# Mutating a minibinder against a BTB domain-containing protein

The target is a BTB domain-containing protein from Trichosporonaceae.

Target sequence: MLNGMDDIDGLEEREPPPLPGVVHARYLRLSEPTETAPVFRLFLNFVSSGHLTIPDDGTTLDSLELLRALVLFLRKYECEGTLALVLTVLREAVRMPSSVSPLAAFVAGASAGDAFTCSVALDVTDWTWRMMDRHDLPAAPDANVFDPHHMPVSVWQLIPPMYTWALTTAWSGDGSSVRRREDEYDDSAARRSAVGSRCDSTLGRRVHAWQQWL

Starting binder sequence: GLKDKLQALADFVQESISEIENNQIPLDFPRKFAKYMAQVLDQALADGDDDAVELIFELILDLIQILEPGVDDPEEFLRGILKKIENEIGKF

A model of the two together, with the target as the first chain:
């Protein structure tokens, strides 16, 4: 419990008073934000069922954060085999109709340092913020979820800087300049033709290829 | 209740130990162990029993060791797990 117990675990309670030769399990539980009951539940459900039961199919900020925390937990404890299975399940799920959001798969792949999972997620080119739970993720509803110009800061902060840089660079390099779509000749046709400025499978390939040079 | 779910987890681990003693392989041990642990975790959270949640964290680390590198003496390892569960049951 001790949640809100206002004992020493509130701030920097990790070993502030190093007790000689004593390590309490309580300090272990407070050392990482990824060592939490929701992460334990997700892990145990995955091991028991083979299914990755992500809340809301990865369409909420909380679900993105939870999936990221699971990946980081698996990395901390060197669960390489389990992590590989989680990533495999995500790559398969993102291609299925009633599936996990491709943004969740991208966040998980980036958190794992796995450019391949990121590239598979980017091949899903038809997700906009209308399909996300925008209560905690305020974004323009018609913007692509991978468009860095419209990505909420809260999501941006979940992605390691190398992957945000790669995403931004790849998105700009598509040559899809939307500044030409601001001529207001016919806004119906402009809205339909804006489909050409979306993320496509080339973006995923560029991120993957670039990662291999680094 | 929580005591009943802890007892079910302990009974499962004991059954697995008995299978090993009889030169049998406990089938699907990681999956079934995780299932019983999830039931304990959910009840411990509902009851606000921090000790039981901490036990589950310790057992997750034990499960990770089984899954990734494996263990040299599975019977001895499971007896260690069983003792942790039984100690928790004894707390009431």
């Amino acid at each position: 419990m001790l949640n809100g117990m206002d004992d020493i675990d509130g701030l920097e309670e990790r070993e502030p008073p190093p007790l000689p030769g004593v390590v309490h399990a309580r300090y272990l539980r407070l050392s990482e934000p990824t060592e939490t009951a929701p992460v334990f539940r997700l892990f145990l459900n995955f091991v028991s069922s083979g299914h990755l039961t992500i809340p809301d199919d990865g369409t909420t900020l909380d679900s993105l954060e939870l999936l990221r925390a699971l990946v980081l937990f698996l990395r901390k404890y060197e669960c390489e085999g389990t992590l590989a299975l989680v990533l495999t399940v995500l790559r398969e799920a993102v291609r299925m109709p009633s599936s996990v959001s491709p943004l969740a798969a991208f966040v998980a792949g980036a958190s794992a340092g796995d450019a391949f999972t990121c590239s598979v997620a980017l091949d899903v080119t038809d997700w906009t913020w209308r399909m996300m739970d925008r209560h905690d993720l305020p974004a323009a509803p018609d913007a692509n979820v991978f468009d860095p110009h419209h990505m909420p800061v809260s999501v941006w902060q979940l992605i390691p800087p190398m992957y945000t840089w790669a995403l931004t660079t790849a998105w700009s390099g598509d040559g899809s300049s939307v500044r030409r779509r601001e001529d207001e000749y016919d806004d119906s046709a402009a809205r339909r033709s804006a489909v050409g400025s979306r993320c496509d499978s080339t973006l995923g390939r560029r991120v993957h290829a670039w990662q291999q040079w680094l | 209740g929580l005591k009943d779910k802890l007892q079910a987890l302990a009974d499962f681990v004991q059954e697995s130990i008995s299978e090993i003693e009889n030169n049998q392989i406990p089938l699907d041990f990681p999956r079934k162990f995780a299932k019983y642990m999830a039931q304990v975790l959910d009840q411990a959270l509902a009851d606000g029993d921090d000790d039981a949640v901490e036990l589950i964290f310790e057992l997750i680390l034990d499960l990770i060791q089984i899954l990734e590198p494996g263990v040299d003496d599975p019977e001895e390892f499971l007896r260690g797990i069983l003792k942790k569960i039984e100690n928790e049951i004894g707390k009431f």

Every structure and outcome here reflects a computed view of the interface, not a laboratory measurement.

1. What happens with L41D and G48M, given that the binder's Leu41, in helix 2, rests against target Phe40 and Arg41, while its loop residue Gly48 has no lasting contact? Prediction: The variant is a far poorer predicted binder, and the starting design remains the parent sequence. No reliable placement on the target emerges. A charge beside the Phe40 ring is plausibly costly, though G48M may contribute.

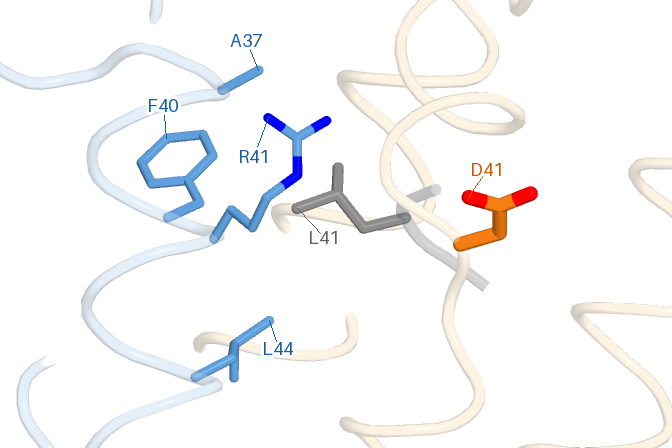
L41D overlaid on the earlier pose, with the old side chain gray, the new one orange, and target Ala37, Phe40, Arg41 and Leu44 blue. Here and below, any dashes link polar atoms that lie close in one sampled model; the description keeps to bonds found in a majority of the models.

2. Do Q24K and G80K matter, when neither Gln24 in a binder loop nor Gly80 in helix 4 consistently meets the target? Prediction: The pair is expected to enhance affinity and enters the parent sequence. Neither lysine makes steady contact, and binder Glu54 loses its salt bridge to target Arg29, so the contacts do not explain the gain.

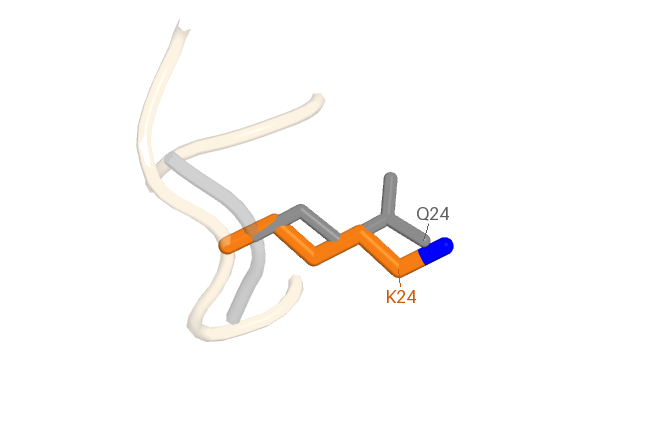
Q24K, with no target residue near enough to draw.

3. How do L45E and P69N fare, where binder Leu45 in helix 2 lies against target Ala37, and Pro69 in helix 3 has no regular partner? Prediction: This is a better predicted binder, and both mutations are carried forward. Glu45 keeps the Ala37 contact and forms a salt bridge with target Arg41, while binder Glu68 gains packing and a backbone hydrogen bond with target Glu80. Asn69 makes no lasting contact, but removing proline may let neighboring Glu68 settle. Either mutation could be responsible.

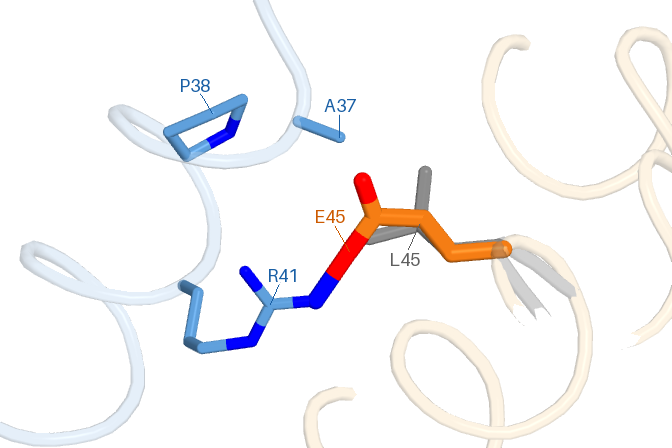
L45E near target Ala37, Pro38 and Arg41, with the old binder overlaid on the new pose.

4. What follows from R31N and F57V, when binder Arg31 in helix 2 touches target Ser48, and Phe57 in helix 3 nestles among target Leu30, Glu35, Phe40, Phe73 and Tyr77? Prediction: The mutations are expected to reduce affinity and are dropped. Asn31 retains Ser48 and hydrogen-bonds to the backbone of target Val47, but Val57 reaches only Phe40. Losing a large ring from this aromatic patch is the likelier cause.

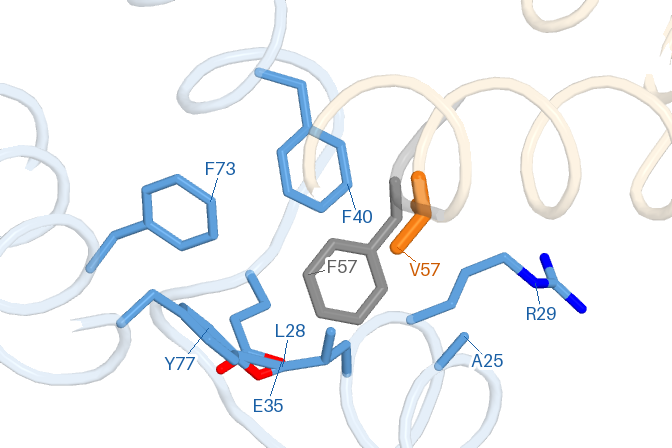
F57V with target residues including Glu35, Phe40, Phe73 and Tyr77.

5. What about D50S and L63I in helix 3, where the binder's Asp50 has no steady partner and its Leu63 grazes target Phe43, Leu44 and Val47? Prediction: Modelled affinity is about the same, so the parent sequence stays. Ile63 settles against Phe43 and Ser50 remains unengaged. Exchanging similar hydrophobic side chains at the margin probably changes little.

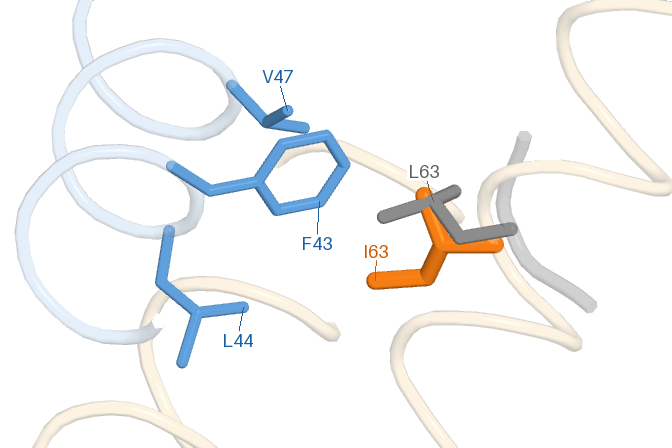
L63I beside target Phe43, Leu44 and Val47.

6. How does helix 2 respond to M37K and L41F, given that binder Met37 touches target Leu44, and Leu41 touches target Ala37, Phe40 and Arg41? Prediction: The result is a far poorer predicted binder and is set aside. Both new residues keep those partners, yet binder Ala34, Glu45 and Val53 lose contact with target Leu44, Ala37 and Phe40, respectively. The bulky ring may disturb nearby packing, or lysine's charge may suit Leu44 poorly.

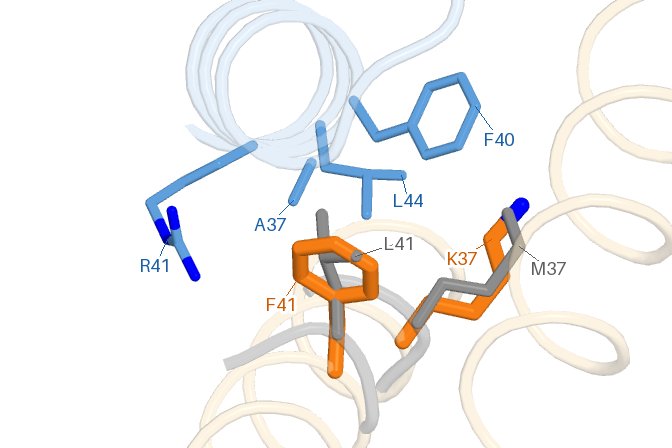
L41F and M37K with target Ala37, Phe40, Arg41 and Leu44.

7. What do D50E and I60S do in helix 3, where binder Asp50 lacks a stable contact and Ile60 sits among target Phe40, Phe43, Leu44 and Phe73? Prediction: Expected affinity hardly moves, and neither mutation is kept. Glu50 finds no partner and Ser60 retains only Phe43. Binder Leu63 moves against Phe43, while binder Ala38 loses Leu44. The contacts do not readily explain why so much hydrophobic packing can go.

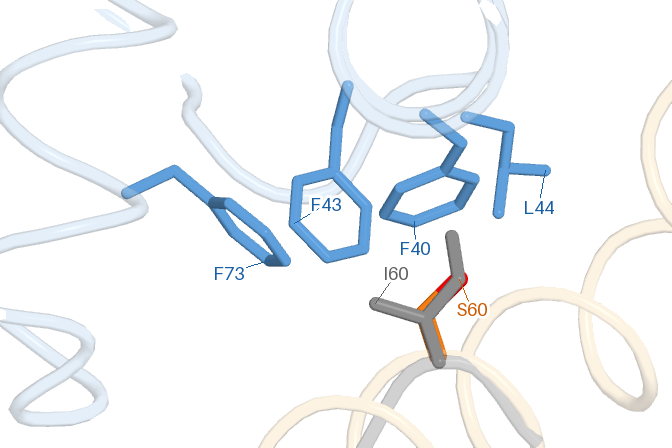
I60S among target Phe40, Phe43, Leu44 and Phe73.

8. What comes of shortening two binder side chains with R31Q and E45D, when Arg31 meets target Ser48, and Glu45 touches target Ala37 and pairs with Arg41? Prediction: Computed affinity is roughly unchanged, and the parent sequence stands. The binder shifts, with Gln31 still on Ser48 and Asp45 on Ala37. The salt bridge disappears, suggesting that it is dispensable.

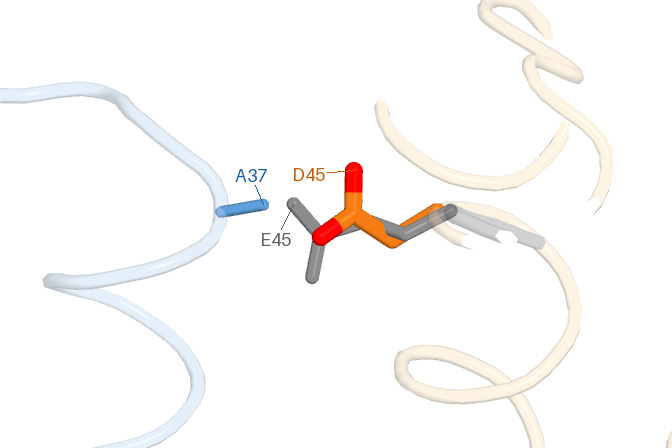
E45D beside target Ala37, with the old binder overlaid on the new pose.

9. Binder Leu41 covers target Ala37, Phe40 and Arg41, while Glu68 in helix 3 touches target Cys79 and Glu80 and hydrogen-bonds to the backbone of Glu80, Gly81 and Thr82. What is the effect of L41A and E68D? Prediction: They are expected to reduce affinity sharply and are discarded. Ala41 only skims target Leu44, and Asp68 keeps just Cys79 and the Glu80 backbone bond. Both replacements seem too short, although their effects cannot be separated.

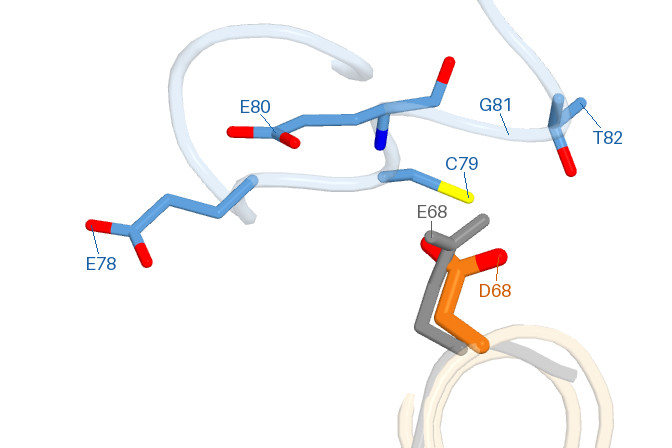
E68D with target Glu78, Cys79, Glu80, Gly81 and Thr82.

10. How do A34R and L67K compare with the parent sequence, whose Ala34 in helix 2 fits against target Leu44, Val47 and Ser48, and whose Leu67 in helix 3 brushes target Phe43, Val47 and Thr82? Prediction: They give a much poorer predicted binder and are not retained. Arg34 keeps its neighbors and adds a hydrogen bond to the Val47 backbone, while Lys67 merely grazes target Leu214. The binder shifts, and its Glu68 loses Cys79 and the Glu80 backbone bond. Added bulk or charge near this hydrophobic patch may displace it.

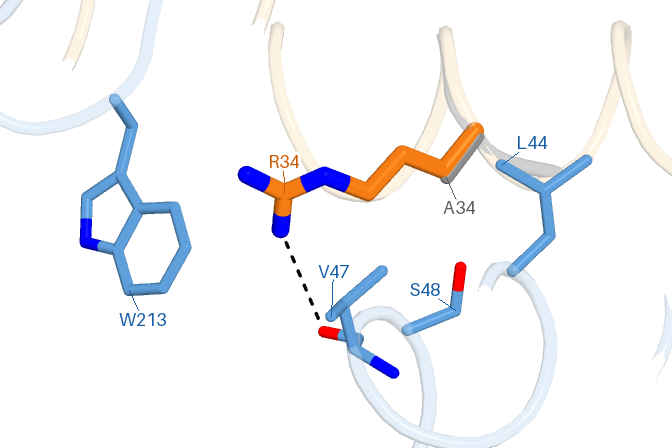
A34R with target Leu44, Val47, Ser48 and Trp213, with the old binder overlaid on the new pose.

11. What changes with K35L and A38R in helix 2, where binder Lys35 just reaches target Ser48, and Ala38 lies against target Leu44? Prediction: Modelled affinity stays similar, and the parent sequence is kept. Leu35 rests on Ser48, while Arg38 holds Leu44 and hydrogen-bonds to target Asn45. Position 38 apparently has room for a long side chain, but the added contacts bring no clear benefit.

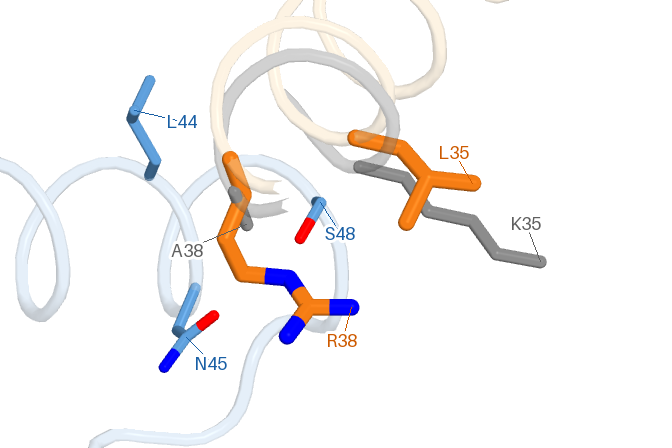
A38R and K35L beside target Leu44, Asn45 and Ser48.

12. What if L41K replaces the binder leucine that meets target Ala37, Phe40 and Arg41, while E54Q alters a helix 3 glutamate in slight contact with target Leu30? Prediction: The pair is expected to reduce affinity greatly and is dropped. The binder cannot be placed with confidence. Together with L41D, this suggests that position 41 tolerates neither charge, though neither was tested alone.

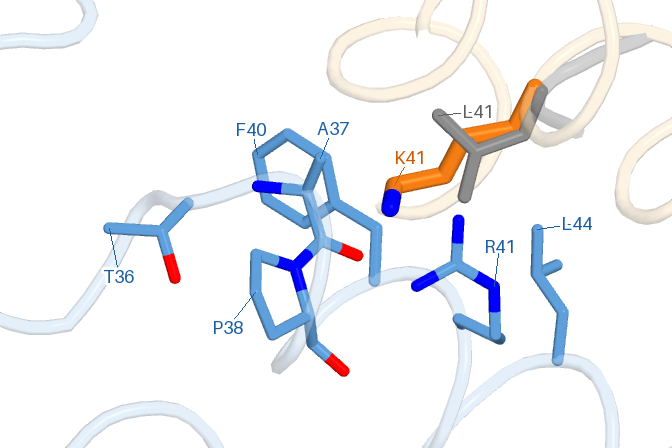
L41K overlaid on the earlier pose, near target Ala37, Phe40, Arg41 and Leu44.

13. Do E19L and L67I make a difference, when binder Glu19 in helix 1 has no persistent contact, and Leu67 lightly meets target Phe43, Val47 and Thr82? Prediction: This is a comparable predicted binder, and it is not adopted. Leu19 stays unengaged and Ile67 leans on Val47. Binder Glu68 trades its contacts with target Glu80 for another hydrogen bond to Thr82, perhaps an even exchange.

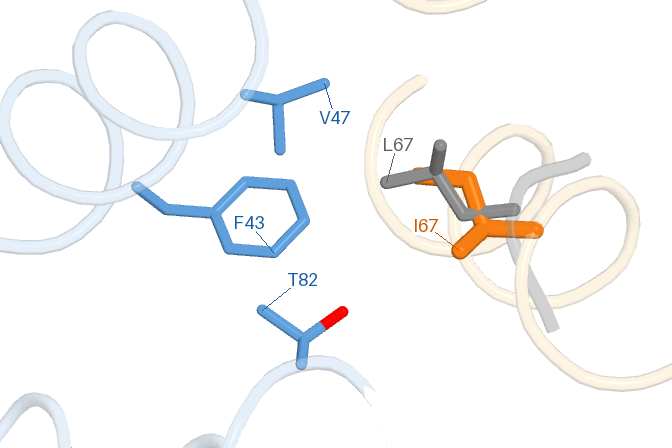
L67I with target Phe43, Val47 and Thr82.

14. Where do K35E and E45L lead, given that binder Lys35 skims target Ser48, and Glu45 contacts target Ala37 and forms a salt bridge with Arg41? Prediction: Expected affinity is about level, leaving the parent sequence in place. Glu35 still skims Ser48, and Leu45 keeps Ala37 without the salt bridge. Binder Ala38 and Asp42 now pack against Arg41, possibly compensating. This cautions against crediting the gain in trial 3 to that bridge alone.

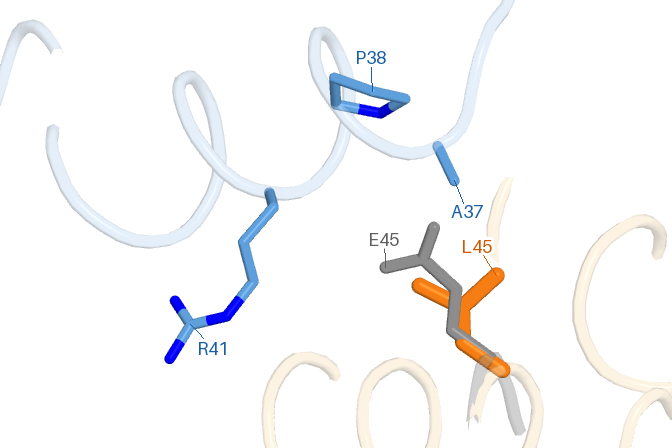
E45L near target Ala37, Pro38 and Arg41.

15. What results from combining A34R and L41K, where binder Ala34 faces target Leu44, Val47 and Ser48, and Leu41 faces target Ala37, Phe40 and Arg41? Prediction: A far poorer predicted binder results, and it is rejected. No dependable arrangement of the complex appears. Long, charged side chains probably disrupt the hydrophobic face of helix 2, consistent with trials 10 and 12.

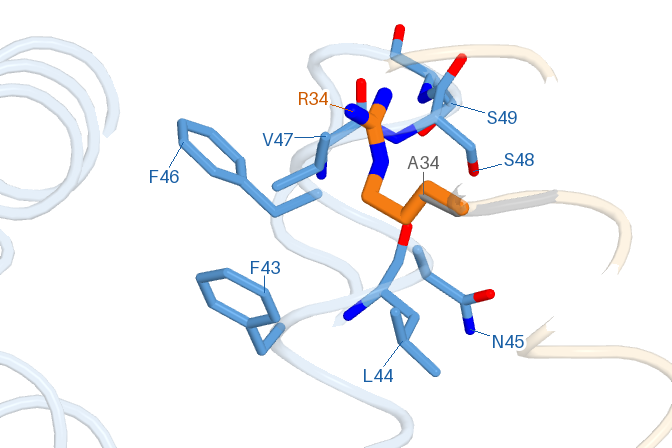
A34R overlaid on the earlier pose, with target residues Phe43 through Ser49.

16. How do E54Y and L63N play out, when binder Glu54 only brushes target Leu30, and Leu63 grazes target Phe43, Leu44 and Val47? Prediction: Computed affinity is much the same, and the parent sequence holds. Tyr54 lies against target Arg26 and Leu30 and hydrogen-bonds to the Tyr27 backbone, while Asn63 just reaches Val47. Both positions may be peripheral, or a gain and a loss may cancel.

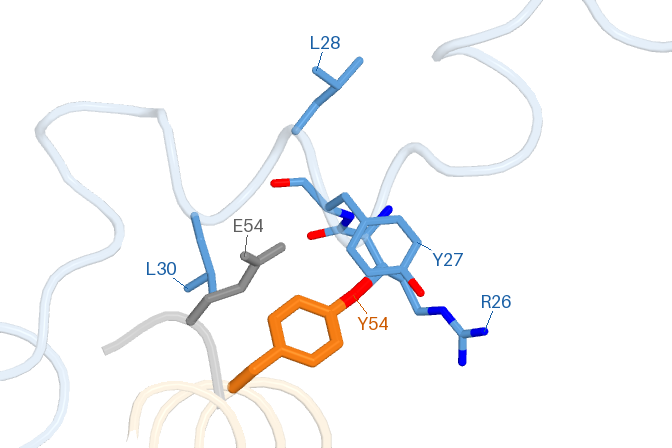
E54Y with target Arg26, Tyr27, Leu28 and Leu30.

The best design comes from trial 3 and carries Q24K, L45E, P69N and G80K. It is a far better predicted binder than the start, with a confidently modelled interface.

Final sequence: GLKDKLQALADFVQESISEIENNKIPLDFPRKFAKYMAQVLDQAEADGDDDAVELIFELILDLIQILENGVDDPEEFLRKILKKIENEIGKF

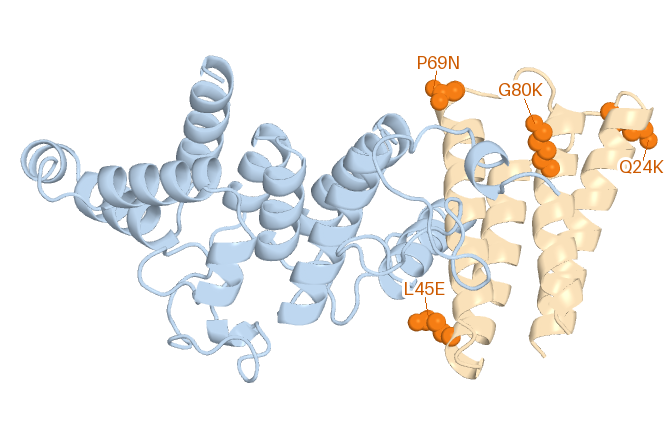
The final complex, with the target pale blue, the binder pale orange, and side chains that differ from the start as orange spheres.

The predictions favor a binder whose helices 2 and 3 cover the target's hydrophobic surface around Phe40, Phe43, Leu44, Val47 and Phe73. Because mutations came in pairs, individual preferences are inferences. The strongest is for leucine at binder position 41, since every variant with a charged, smaller or aromatic residue there fares far worse. The predictions also favor a small residue at 34, an aromatic ring at 57, hydrophobic side chains at 37 and 67, and glutamate at 68, long enough to reach the target backbone from Glu80 to Thr82.

Binder positions 35, 38, 45, 50 and 63 accept varied side chains, and even Ile60 can give way to serine, but extra contacts at the margins do not reliably raise predicted affinity. The changes to avoid are shortening the binder's Phe57 or Glu68, replacing its Leu41, and adding charge at 34, 37 or 67.